Client: Which surface of the target does this binder cover?

Consultant: A patch of helices and loops beside a stretch of strand, mixing charged and hydrophobic side chains. The target is a Phage-Barnase-EndoU-ColicinE5/D-RelE like nuclease 4 domain-containing protein from Bacilli. All structures and outcomes here are computed predictions, plausible but untested by experiment.

Client: The target sequence is: MTYTLEWLETFDGEIDILNVDMSCLANTIEKYVSQYKYVYQTNMENYPEIVLSVPNSSIPHLLGLSRDHHVNLPTNNAGSIFEGLKDDWTLQRLNKADNGWFNENKFKIVGTLLLYQMLHVMECKFYTTDGILNRKVGKRFRRDNIYFVVFKLSNGISYTVELSHEQGNQYFPRSLKINDTLITNCREIELKLVDKKRFKTAKVRKVNWPS

The starting minibinder, with 74 residues and two helices, is: SLEEKLETKIKKFERLVKNYRKLVEELREAIRRARENPSKETILEVRRSTFSTGYAYRLISVVLRMISQILEAM

What happens with S52→D and Y55→N in helix 2?

Consultant: Binder S52 rests on target K192 and hydrogen-bonds to the L193 backbone, while Y55 meets target H120 and hydrogen-bonds to Y116. Throughout, substituted residues are the binder's and their partners the target's. The modelled interface deteriorates sharply, leaving no reliable pose. Lost hydrogen bonds and ring packing may both contribute. The start remains the baseline, our best design so far.

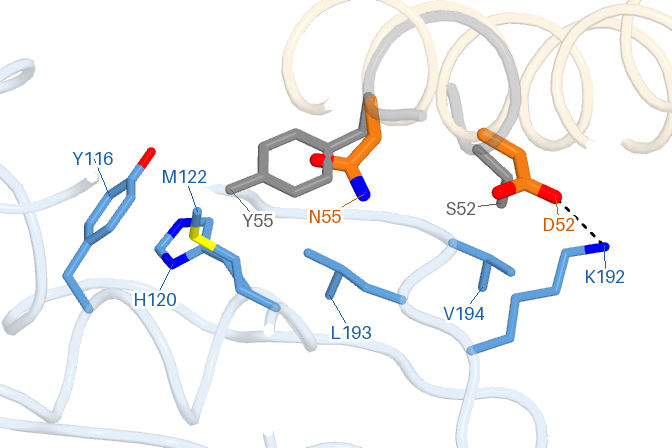
S52→D and Y55→N near target Y116, H120, K192 and L193, with old side chains gray, new ones orange and target residues blue. Here and below, any dashes link polar atoms that lie close in one sampled model; the text follows the consensus of the predictions, so the two can differ.

Client: What about V62→T and R65→Y?

Consultant: In helix 2, V62 lies against target E9, and R65 grazes E6 and E9. The modelled interface is essentially unchanged, so the baseline stays. T62 keeps the packing and adds a hydrogen bond to E9, while Y65 finds no lasting partner. Threonine probably fits because it is shaped like valine.

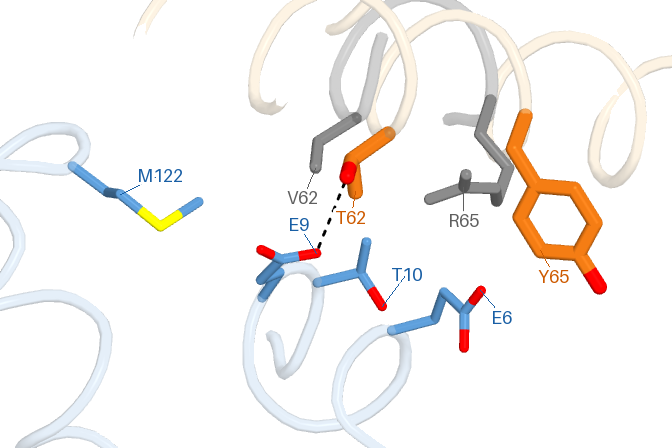
V62→T and R65→Y near target E6, E9 and T10.

Client: And E4→A, K12→Q, F51→R and M66→H?

Consultant: In helix 1, E4 has no steady partner and K12 touches E123. In helix 2, F51 covers the target strand from L193 to K196, and M66 touches T10. The modelled interface deteriorates. Q12 and H66 keep their partners, Q12 adding a hydrogen bond, but R51 holds only D195, with a salt bridge, and binder Y55 leaves H120. A charge pair seems a poor replacement for broad aromatic packing.

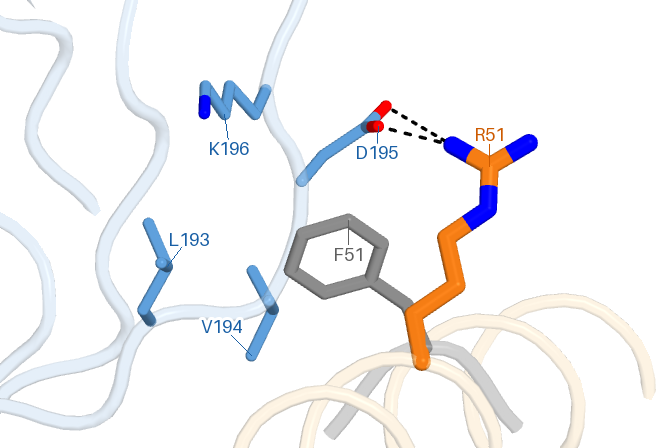
F51→R beside target L193 to K196.

Client: How does the mutant with R48→M and F51→L fare?

Consultant: R48, in helix 2, forms a salt bridge with E49 and leans on V194, in the strand F51 covers. Here the modelled interface deteriorates greatly. The binder shifts, putting M48 against target F151 and L51 against K125 and F151. The original pair probably helps set its position.

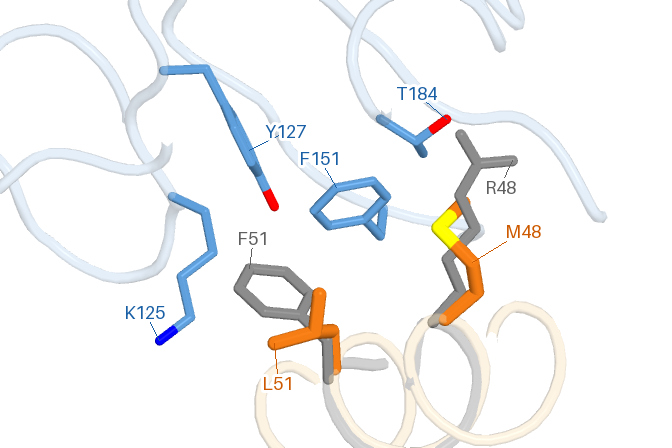
R48→M and F51→L near target K125 and F151, with the old binder laid onto the new pose.

Client: What do K12→F and L59→R do?

Consultant: K12 sits against E123, and L59, in helix 2, against M122 in the same target loop. The modelled interface improves, and this mutant becomes the baseline. Both contacts persist, and R59 adds a hydrogen bond to the V121 backbone. Arginine can pack with its stem while bonding through its tip, which may help, though F12 could share the credit.

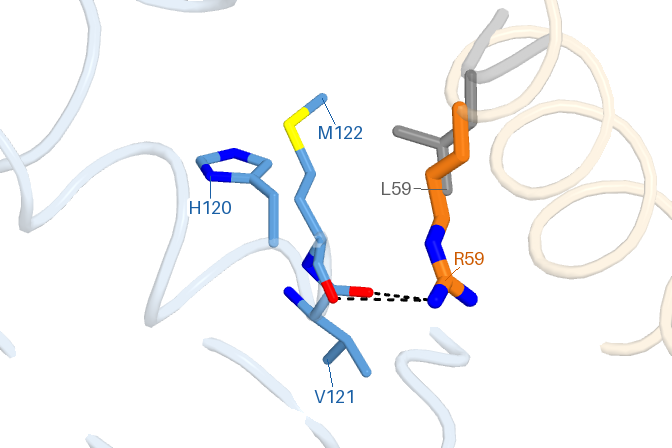
L59→R beside target H120, V121 and M122.

Client: And R47→Q with V62→E?

Consultant: R47, in helix 2, pairs with the charge of D195, and V62 touches E9. The modelled interface deteriorates severely, with no dependable placement. A salt bridge is removed and a glutamate would face acidic E9, either of which could be responsible.

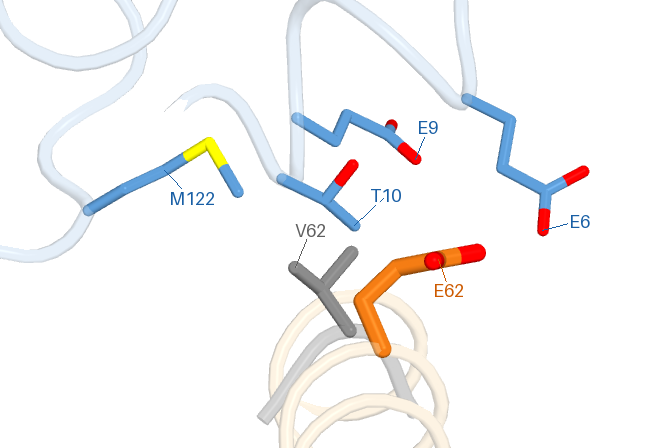
V62→E near target E6, E9 and T10.

Client: Suppose we combine S52→N, Y55→Q, R59→L and M66→Y?

Consultant: S52 and R59 bond to the target backbone at L193 and V121, Y55 touches H120, and M66 touches T10. The modelled interface deteriorates sharply, and the pose becomes uncertain. Disrupted backbone bonds are a plausible cause, but no substitution is isolated.

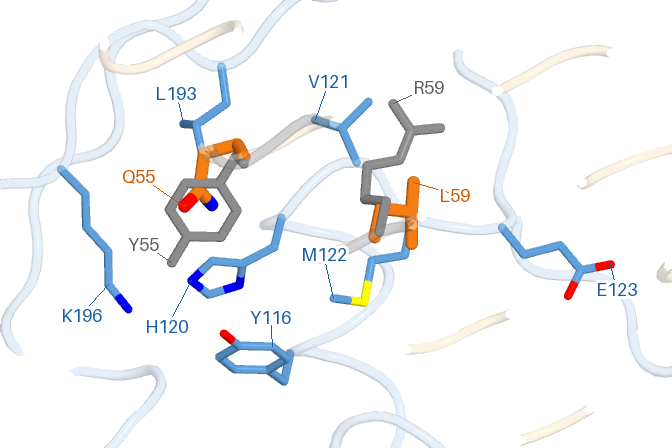
Y55→Q and R59→L near target H120, V121 and M122, laid onto the baseline pose.

Client: What about K5→R, E26→G, F51→M and R65→M?

Consultant: In helix 1, K5 brushes S154 and E26 forms a salt bridge with K192. F51 covers the strand, and R65 skims E6 and E9. The modelled interface deteriorates greatly, without a trustworthy pose. Glycine removes a charge pair and may loosen the helix, while methionine lacks phenylalanine's flat face.

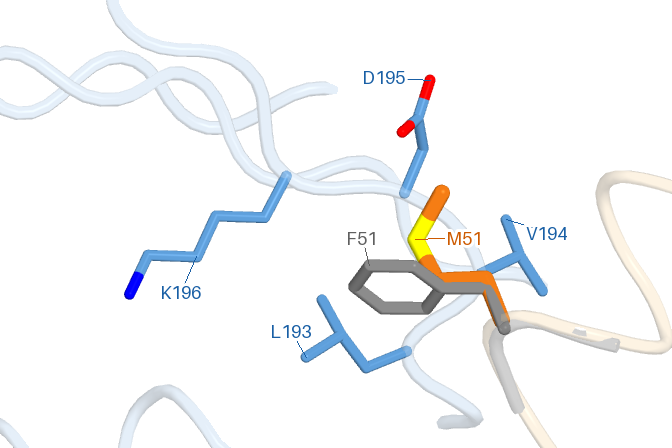
F51→M beside target L193 to K196, laid onto the baseline pose.

Client: And R48→F with Q69→H?

Consultant: R48 engages E49 and V194, whereas Q69, late in helix 2, has no regular partner. A large deterioration of the modelled interface follows, with no settled placement. Losing the E49 salt bridge is the likelier cause, since a phenyl ring cannot replace that charge.

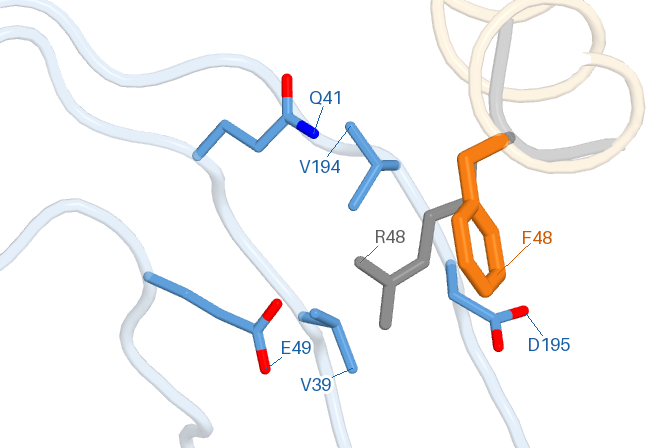
R48→F near target E49 and V194, laid onto the baseline pose.

Client: How do F51→N and Y55→K fare?

Consultant: These rings lie a helical turn apart, on the target strand and H120 respectively. The modelled interface deteriorates severely, and no clear pose emerges. Polar replacements presumably remove too much hydrophobic surface.

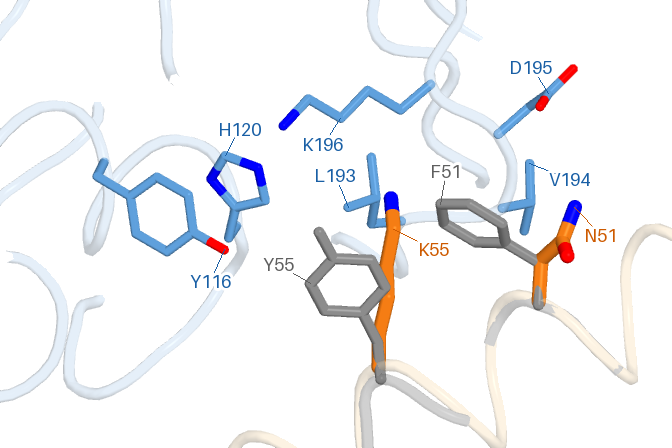
F51→N and Y55→K near target H120 and L193 to K196, laid onto the baseline pose.

Client: What happens with F12→K, F51→R, S52→D and M66→H?

Consultant: F12 touches E123, F51 and S52 hold the strand, and M66 meets T10. The modelled interface deteriorates sharply, leaving the placement unresolved. The earlier mutant containing R51 and H66 retains a pose, so aspartate beside the target backbone may add harm, although other positions differ too.

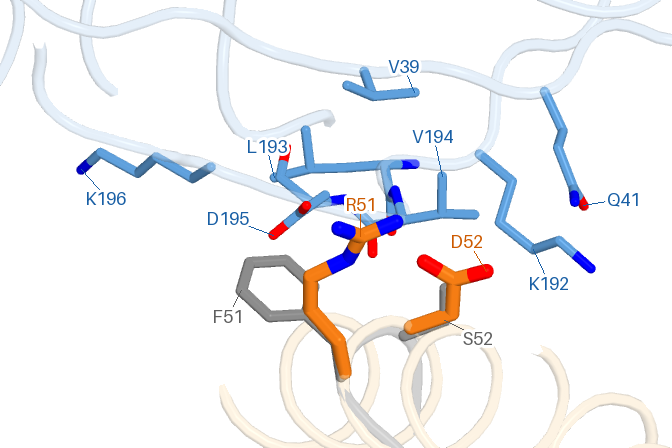
F51→R and S52→D near target K192 to K196, laid onto the baseline pose.

Client: And T8→Y, F12→I, R48→L and R59→K?

Consultant: T8, in helix 1, grazes E123, where F12 rests. R48 engages E49 and V194, and R59 holds V121 and M122. The modelled interface deteriorates greatly, with no reliable pose. Leucine cannot pair with E49, and lysine may not reproduce arginine's backbone bond, but the blame cannot be divided.

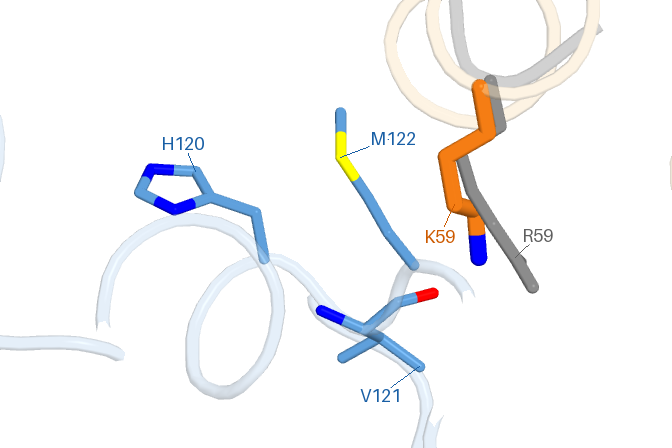
R59→K beside target H120, V121 and M122, laid onto the baseline pose.

Client: What about V62→R and Q69→H?

Consultant: V62 sits against E9, while Q69 has no stable contact. The modelled interface deteriorates severely. H69 stays unengaged, and R62 gains packing on L5 and a salt bridge with E9. Binder R15 also pairs with E123, and K9 moves to T10. However, binder K9 and R58 lose their bridges to E123 and E9, and R59 its bond to V121. The long side chain seems to unsettle its neighbours.

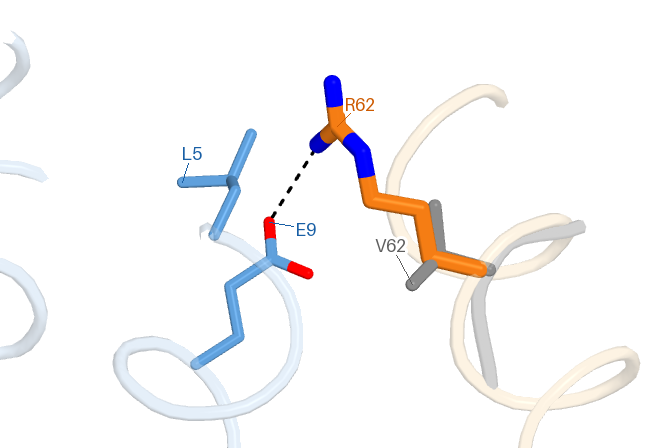
V62→R near target L5 and E9, with the old binder laid onto the new pose.

Client: And T8→E with L16→A?

Consultant: Both sit in helix 1, T8 just reaching E123 and L16 lacking a steady partner. The modelled interface improves, making this the baseline. E8 rests on target S154, A16 stays unengaged, and binder L23 now meets K192. The helix may settle differently, but the contacts do not clearly explain the gain.

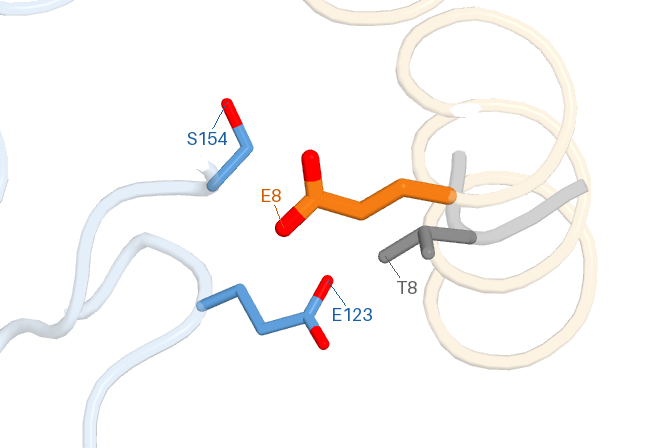
T8→E near target E123 and S154.

Client: How does R48→F with F51→R fare?

Consultant: R48 pairs with E49 and rests on V194, while F51 spans L193 to K196. The modelled interface deteriorates greatly, and the binder finds no dependable position. Exchanging the charge and the ring probably sacrifices both the E49 salt bridge and the broad packing on the strand.

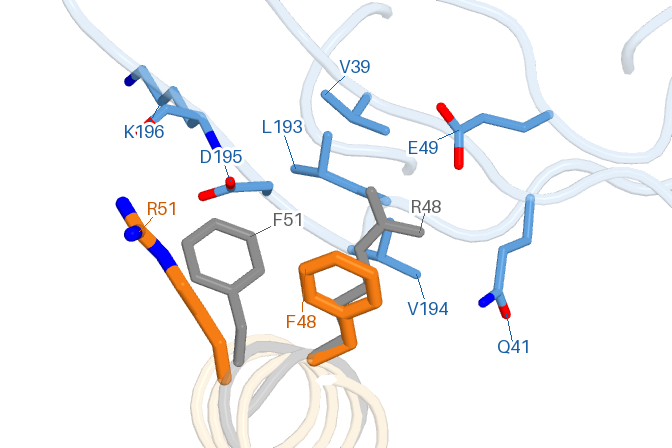
R48→F and F51→R near target E49 and L193 to K196, laid onto the baseline pose.

Client: What do E14→N, Y55→F, R58→E and Q69→K do?

Consultant: E14, in helix 1, has no lasting partner. In helix 2, Y55 touches H120, R58 forms a salt bridge with E9, and Q69 skims E6 and T10. The modelled interface improves, and these substitutions are kept. F55 reaches both H120 and L193, and K69 packs against and hydrogen-bonds to T10, while N14 and E58 hold nothing steadily. Binder R59 shifts its packing to V121 and adds a bond to the M122 backbone, and R15 meets E123. Together these gains may outweigh the lost bridge.

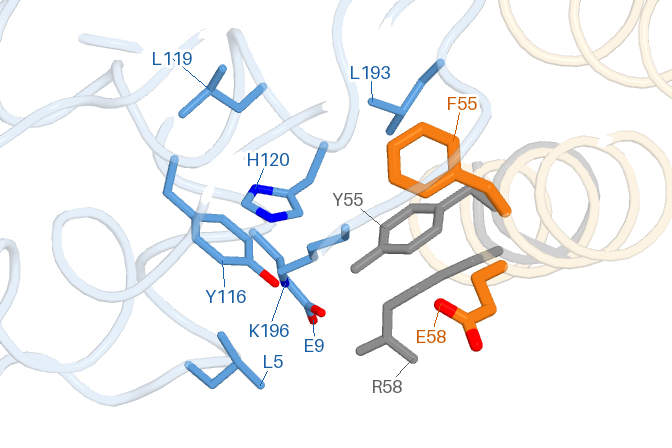
Y55→F and R58→E near target E9, H120 and L193.

Client: Which design is best overall?

Consultant: That last mutant, whose modelled interface is confidently placed and improves greatly on the start. It carries T8→E, K12→F, E14→N, L16→A, Y55→F, R58→E, L59→R and Q69→K.

Its sequence is: SLEEKLEEKIKFFNRAVKNYRKLVEELREAIRRARENPSKETILEVRRSTFSTGFAYERISVVLRMISKILEAM

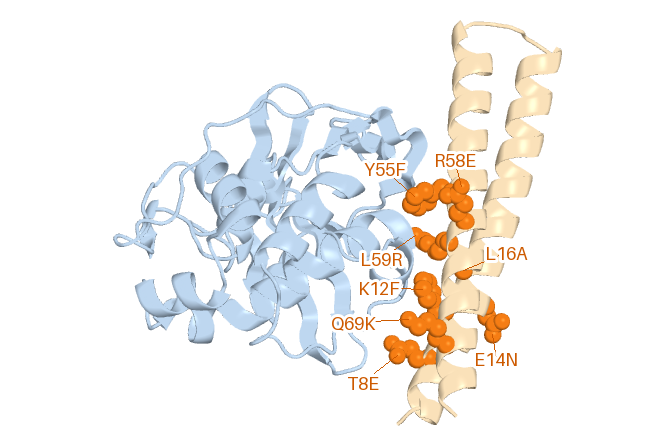
The final complex, with the target pale blue, the binder pale orange and side chains that differ from the start as orange spheres.

Client: So what does this target want from a binder?

Consultant: The predictions favor a core on helix 2: aromatic rings at 51 and 55 against the target's L193 to K196 strand and H120, a small serine at 52 bonding to the L193 backbone, and arginines at 48 for E49 and at 59 for the V121 and M122 backbone. A compact valine or threonine suits 62. Around that core, binder F12 covers V121 and E123, and M66 and K69 meet T10. Binder K5, R15, E26 and R65 pair with target D12, E123, K192 and E9 respectively.

Because the substitutions come in groups, each preference is an inference. Still, the predictions argue against hydrophobic replacements at 48, losing the ring at 51 or 55, aspartate or asparagine at 52, and long charged side chains at 62.